The target is protein E6 from human papillomavirus 47: MAQKALEQTTVKEEKLELPTTIRGLAQLLDIPLVDCLLPCNFCGRFLDYLEVCEFDYKKLTLIWKDYSVYACCRLCCSATATYEFNVFYQQTVLGRDIELATGLSIFEIDIRCHTCLSFLDIIEKLDSCGRGLPFHKVRNAWKGVCRQCKHFYNDW

The starting binder is a nanobody, numbered sequentially along its chain: EVQLLESGGGEVQPGGSLRLSCAASGFTFSRSIMSWYRQAPGKQREWVSTIDHEGSTKYAESVKGRFTISRDNAKNTLYLQMSSLRAEDTAVYYCAKAFPVYTRRGRPVLLAPYWGQGTLVTVKP

This is the structural model for those sequences.
Amino acid sequence: MAQKALEQTTVKEEKLELPTTIRGLAQLLDIPLVDCLLPCNFCGRFLDYLEVCEFDYKKLTLIWKDYSVYACCRLCCSATATYEFNVFYQQTVLGRDIELATGLSIFEIDIRCHTCLSFLDIIEKLDSCGRGLPFHKVRNAWKGVCRQCKHFYNDW
Amino acid sequence: EVQLLESGGGEVQPGGSLRLSCAASGFTFSRSIMSWYRQAPGKQREWVSTIDHEGSTKYAESVKGRFTISRDNAKNTLYLQMSSLRAEDTAVYYCAKAFPVYTRRGRPVLLAPYWGQGTLVTVKP
């Protein structure tokens, strides 16, 4: 059966860019997503299936190095987010003041959680605005807190 | 940018030998996994051989004992020494930069998104 040779001769006639998501990689290789074993760029551990799904849900980007392709596990993602916050913090605004600071509607602003990097959904953005919770500018991007991480930040 | 340029193809009699070369640039060659692929007229591209960054080699069954893959990291050059050539070896040969993707199916699947324009090898019938 020539399946391996076919799997190893990909993309020339399509001239595809390298995939940025794990699902895109699995599709390119014509294998089930559950069969992908991606090492974390920082700790080297293979992501479990839930972490694979979380990586793509957070719209994080695969790291293509000369030797292999890497993702980021849940713990290293959080550690990186914490490092980024501590080192590249710029300013804080409260609630709807983010709209004044940016000149944009809250619906137009992409906001990640500063703890886990998940994107805030519309409900989370509006809750932060309504309660006057902080939004932080970090490395020229706005961060808030997602519902899962809220008890670590301001709901003690 | 990754650039790969194959050379050394030509016409050869059955039983003859050729050495293919691939000049590589735009990436760290010494840390990369490199492969040769070939495509015969009217057929799908098939894997021929792979050499990893540590010099470990693997070969398709159809070429074992006849082809030798090697690399010169100082010259950023990949080689394929072909001997005992047969008519069925007639194909365009492609140099490729490969990425191993580990899978639950056993050995890694090699993704080869970068390859050159190819060099034609013709073995007379």

All structures and binding effects here are computed, not observed.

Problem: Binder residues Ile33 in CDR1 and Leu110 in CDR3 have no lasting contact with the target. What does I33Y+L110S do?

Solution: It is predicted to be harmless but no help, so the start remains the running best. Tyr33 finds no steady partner, and Ser110 only grazes target Ala5, Thr9 and Leu29.

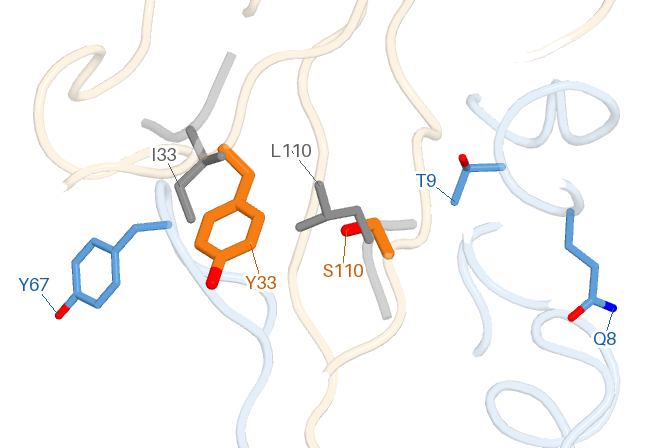
I33Y+L110S beside target Gln8, Thr9 and Tyr67, with old side chains gray, new ones orange and target residues blue. These views use one predicted model apiece and draw its polar contacts as dashes; the description keeps to bonds found in a majority of the models.

Problem: CDR1's Phe27 brushes target Asp66, while CDR3's Phe99 rests against target Trp64 and Ser68. How does F27Y+F99M fare?

Solution: Predicted binding is about unchanged, and the mutant is dropped. Both replacements keep the old partners, suggesting that flexible, nonpolar methionine can stand in for the ring at 99.

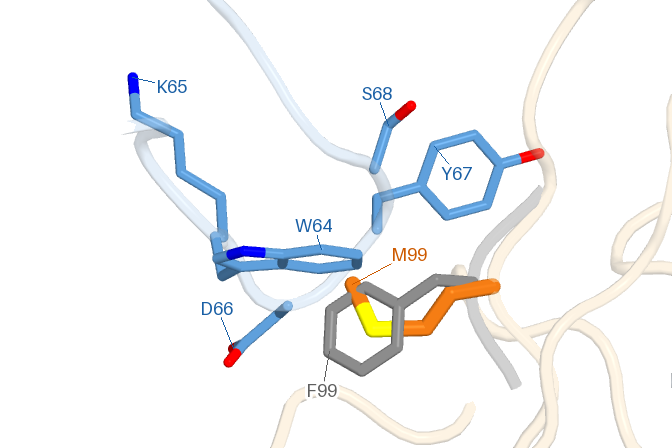
F99M with target Trp64 through Ser68.

Problem: What about F27Y+A112Y, which pairs the same edit near target Asp66 with one at Ala112, a CDR3 residue lacking steady contacts?

Solution: The expected effect is neutral, and neither edit stays. Tyr27 settles against target Asp66 and Tyr112 against Thr9, but binder Thr28 turns from Asp66 toward Tyr67, so gains may offset losses.

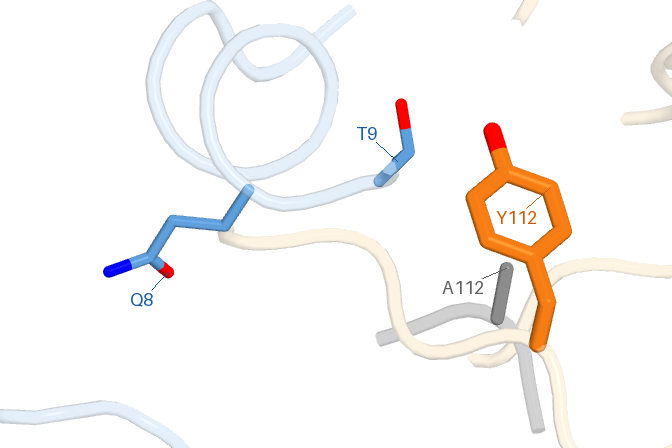
A112Y with target Gln8 and Thr9.

Problem: In CDR3, Thr103 skims target Ile31, Asp35 and Leu37, and Pro113 leans on target Leu18. What follows from T103I+P113A?

Solution: The mutant is predicted to bind much like the start, which stays the running best. Ile103 is as loosely engaged as threonine was, and the smaller Ala113 only just reaches target Leu16 and Leu18.

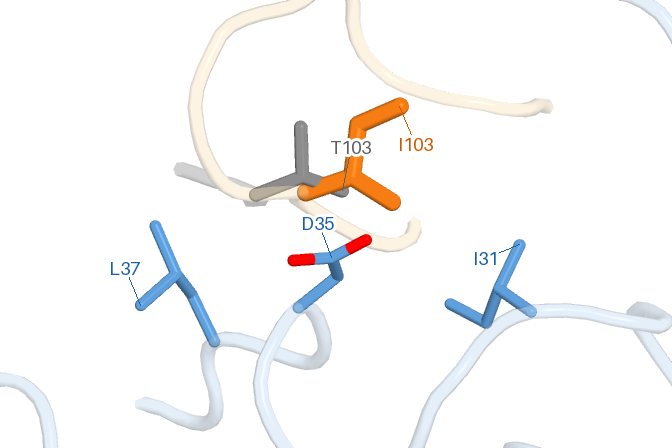
T103I with target Ile31, Asp35 and Leu37.

Problem: CDR2's Ser56 and Lys58 make no steady contacts, while CDR3's Val101 lies against Leu25 and Leu29 on a target helix. What does S56N+K58D+V101I do?

Solution: It is predicted to strengthen binding slightly and becomes the running best. Ile101 meets the same leucines, Asn56 and Asp58 stay unengaged, and binder Lys97 now nestles against target Asp66. Isoleucine's extra carbon may fill the hydrophobic patch better, though no mutant isolates that edit.

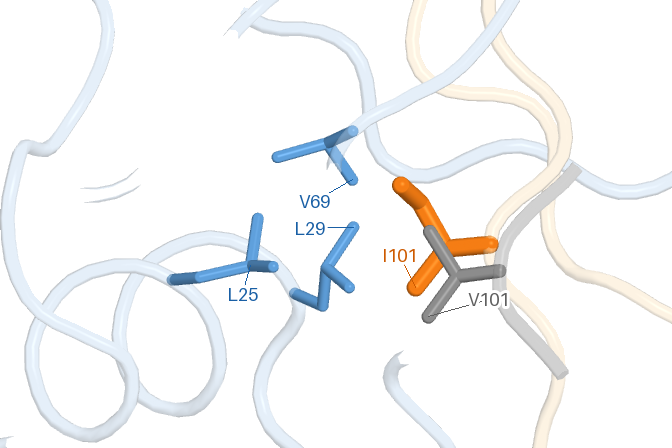
V101I with target Leu25, Leu29 and Val69.

Problem: CDR3's Tyr102 touches target Leu37 and Phe46 and pairs backbones with Leu37. Nearby, Thr103 skims target Ile31, Asp35 and Leu37, and Arg107 brushes target Lys4 and Glu7. How does Y102M+T103R+R107F fare?

Solution: It is expected neither to help nor to hurt, and is set aside. Met102 keeps the backbone bond and Phe46, Arg103 forms a salt bridge with target Glu7, and Phe107 meets target Lys4 and Ala5. Losses, including binder Ser32's hydrogen bond to target Asp66, may cancel these gains.

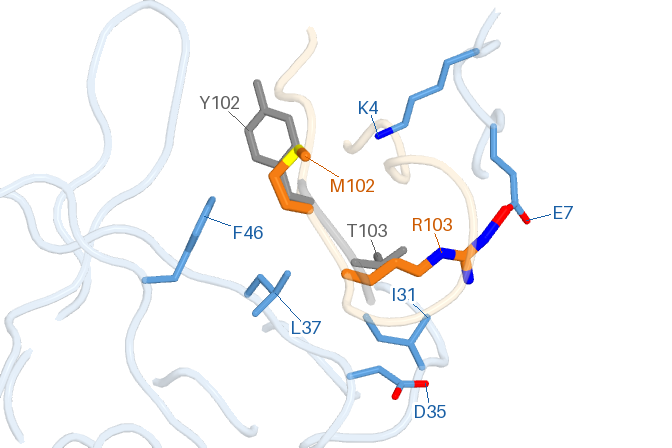
Y102M+T103R with target Glu7, Asp35, Leu37 and Phe46.

Problem: In CDR3, Phe99 sits against target Trp64, Tyr67 and Ser68, and Arg105 has a salt bridge with target Asp35. What comes of F99Y+R105T?

Solution: The pair is predicted to be slightly helpful and is carried forward. Tyr99 keeps the ring's contacts and adds a hydrogen bond to the backbone of target Lys65, while Thr105 hardly reaches Asp35. The new hydroxyl plausibly outweighs the lost salt bridge, but the edits are only tested together.

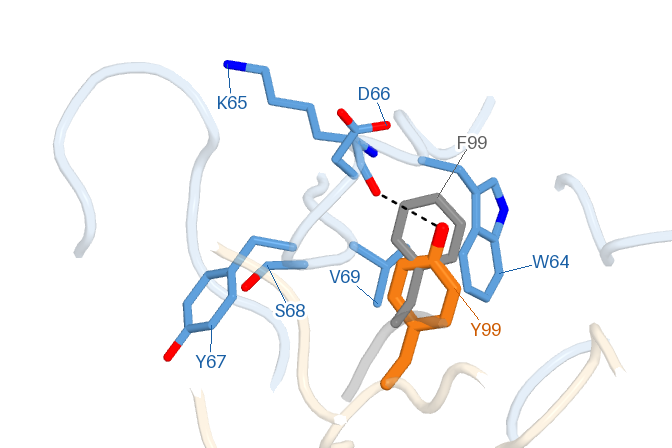
F99Y with target Trp64 through Val69.

Problem: Binder Thr103 still skims target Ile31, Asp35 and Leu37, and binder Pro113 now rests on both Leu16 and Leu18. What does T103I+P113A do in this setting?

Solution: It is predicted to boost binding slightly, and both edits join the running best. The binder shifts, but Ile103 remains loosely engaged and Ala113 merely grazes Leu18, so the contacts don't explain the gain. Since this pair was neutral earlier, its small effect may depend on the surrounding sequence.

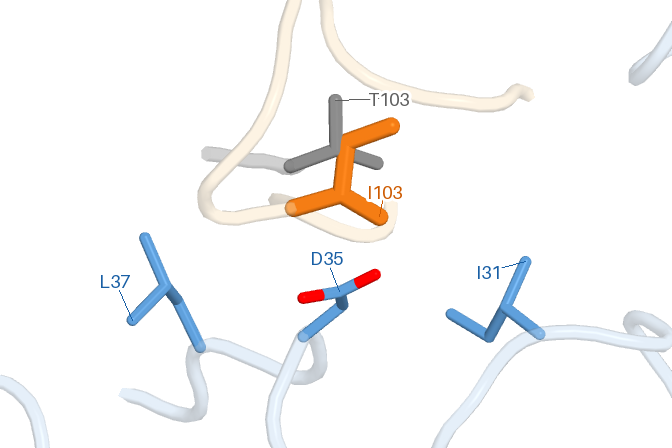
T103I with target Ile31, Asp35 and Leu37, the old binder overlaid on the new pose.

Problem: CDR1's Thr28 hydrogen-bonds to target Asp66 through both side chain and backbone, and CDR3's Ala113 grazes target Leu18. What happens with T28K+A113V?

Solution: The mutant is predicted to bind more weakly and is discarded. Lys28 bonds to target Tyr67 instead. Val113 pairs backbones with target Leu16 and presses on Leu18, which binder Tyr114 lets go. The branched valine may displace its neighbor, or the long lysine may fit poorly.

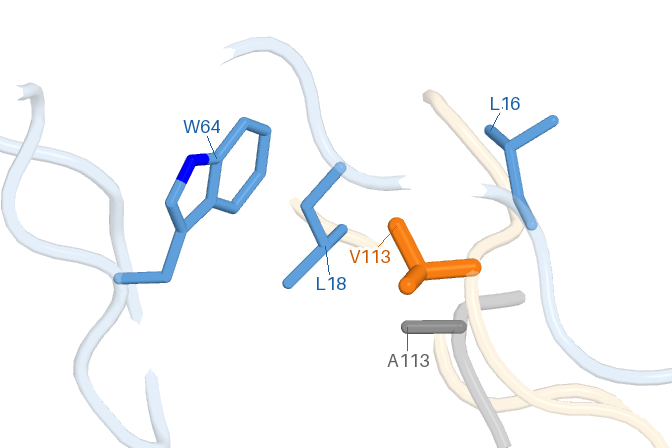
A113V with target Leu16, Leu18 and Trp64.

Problem: Binder Tyr99 contacts target Trp64, Tyr67, Ser68 and the Lys65 backbone. Further along CDR3, Val109 lightly touches target Leu6 and Leu29. What does Y99L+V109L do?

Solution: It is expected to hurt, so the running best stands. Leu109 meets target Ala2 and Leu29. Leu99 preserves the packing but cannot bond to Lys65, and binder Thr28 loses its hold on Asp66. Those missing polar contacts are a likely cost.

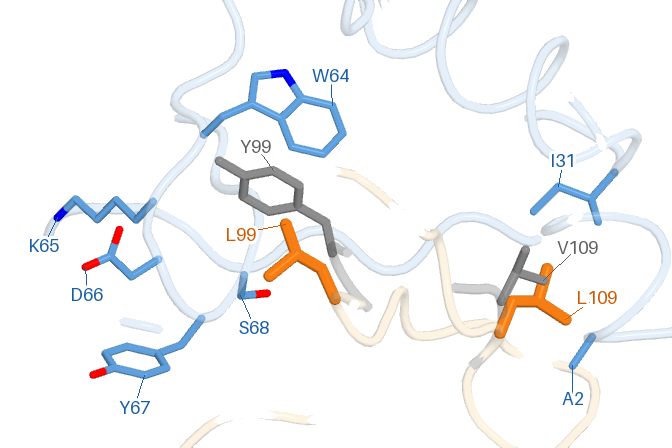
Y99L+V109L with target Ala2, Ile31 and Trp64 through Ser68.

Problem: CDR3's Ala112 and Ala113 make only glancing contact with target Thr10 and Leu18, respectively. How does A112L+A113I fare?

Solution: It is predicted to be harmful and is not kept. Leu112 and Ile113 gain packing and form backbone bonds along the target loop at Lys12, Glu14 and Lys15. However, binder Tyr99 loses target Lys65 and Tyr67, and binder Tyr114 again loses Leu18. Bulk here may pull CDR3 away from more valuable contacts.

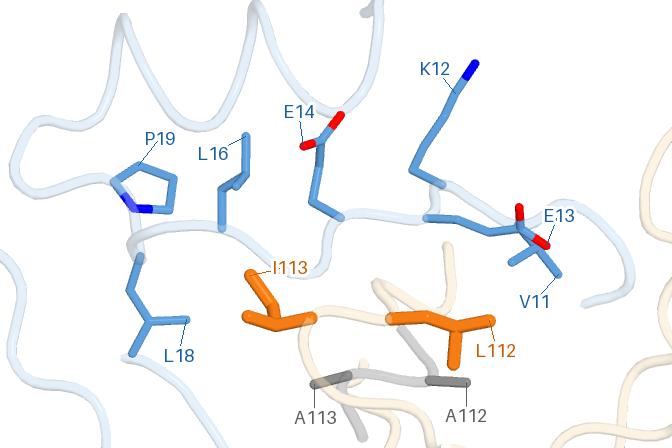
A112L+A113I with target Val11 through Glu14, Leu16 and Leu18.

Problem: Binder Thr28 hydrogen-bonds to target Asp66, and CDR3's Pro100 sits loosely by target Tyr67 and Ser68. What is the effect of T28N+P100S?

Solution: The mutant is predicted to bind more tightly and becomes the running best. Ser100's backbone bonds to Ser68 and to the backbone of Tyr67. Asn28 mostly releases Asp66, which forms a salt bridge with binder Arg31. Unlike proline, serine has a backbone NH to donate, which may underlie the gain despite lost hydrogen bonds at binder Ser32, Tyr99 and Tyr102. Neither edit is tested alone.

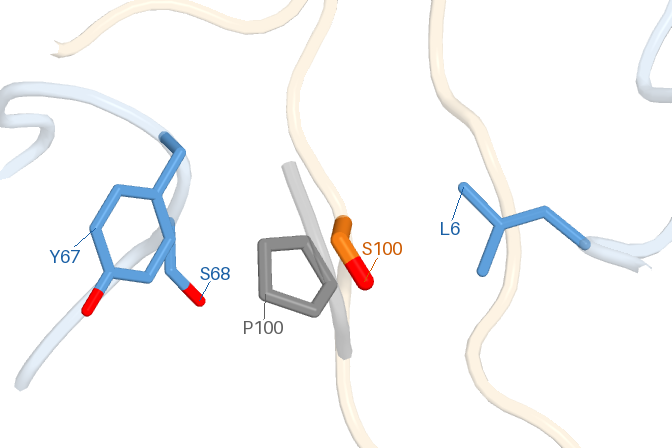
P100S with target Leu6, Tyr67 and Ser68.

Problem: In CDR3, Tyr102 lies against target Leu37, Pro39 and Phe46, and Leu111 against target Leu16, Leu28 and Trp64. What about Y102L+L111V?

Solution: It is predicted to make little difference and is left behind. Leu102 retains Leu37 and Phe46, while the shorter Val111 makes only faint contacts. New hydrogen bonds from binder Tyr37 and Leu110 to the backbone of target Thr10 may compensate.

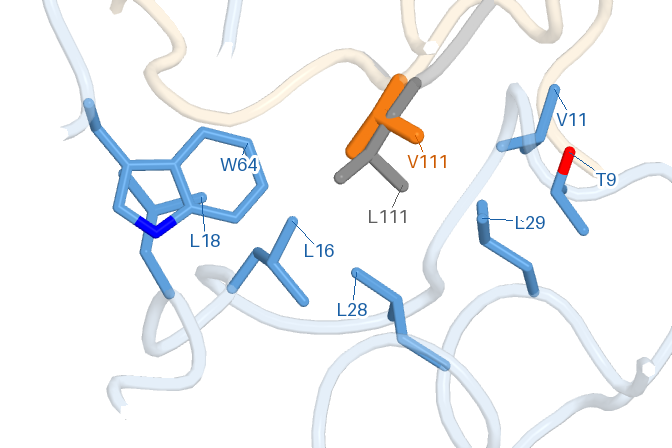
L111V with target Leu16, Leu28, Leu29 and Trp64.

Problem: In CDR3, Ile101 nestles among target Leu25, Leu29, Trp64 and Val69. Arg104 bonds to the backbone of target Val34 and Asp35 and leans on Leu37, and Pro108 grazes target Leu6. What does I101L+R104L+P108W do?

Solution: It is predicted to weaken binding greatly and is rejected. Leu101 loses Leu25 and Trp64, Leu104 keeps only Asp35, and Trp108 scarcely reaches target Ala2. Leucine's branching may suit the patch at 101 less well, and its side chain cannot hydrogen-bond as arginine's does, though the blame cannot be assigned to one edit.

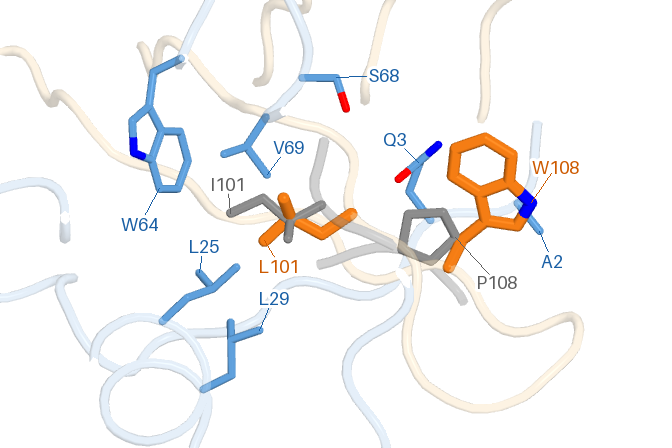
I101L+P108W with target Ala2, Leu25, Leu29, Trp64 and Val69.

The overall best carries T28N+S56N+K58D+F99Y+P100S+V101I+T103I+R105T+P113A and is predicted to bind far more tightly than the start, with a confidently modelled interface: EVQLLESGGGEVQPGGSLRLSCAASGFNFSRSIMSWYRQAPGKQREWVSTIDHEGNTDYAESVKGRFTISRDNAKNTLYLQMSSLRAEDTAVYYCAKAYSIYIRTGRPVLLAAYWGQGTLVTVKP

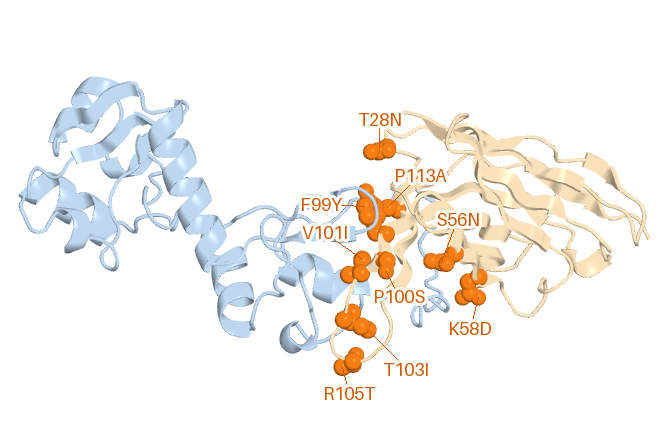
The final complex, with the target pale blue, the binder pale orange and side chains that differ from the start as orange spheres.

The predictions favor an interface carried by CDR3. Against target Trp64 through Ser68, they favor tyrosine at binder position 99 and a residue with a backbone NH, such as serine, at 100, with binder Arg31 and Lys97 engaging Asp66. The target's hydrophobic surfaces suit isoleucine at 101, a sizeable, largely nonpolar side chain at 102 and an aliphatic one at 111. Arginine at 104 suits the stretch from target Val34 to Leu37, whereas a salt bridge from 105 appears dispensable.

Judging from combined edits, the predictions disfavor leucine at 99, 101 or 104, and branched side chains at 113, which coincide with binder Tyr114 leaving target Leu18. Extra contacts near the target's N-terminus do not seem worth loosening the central ones.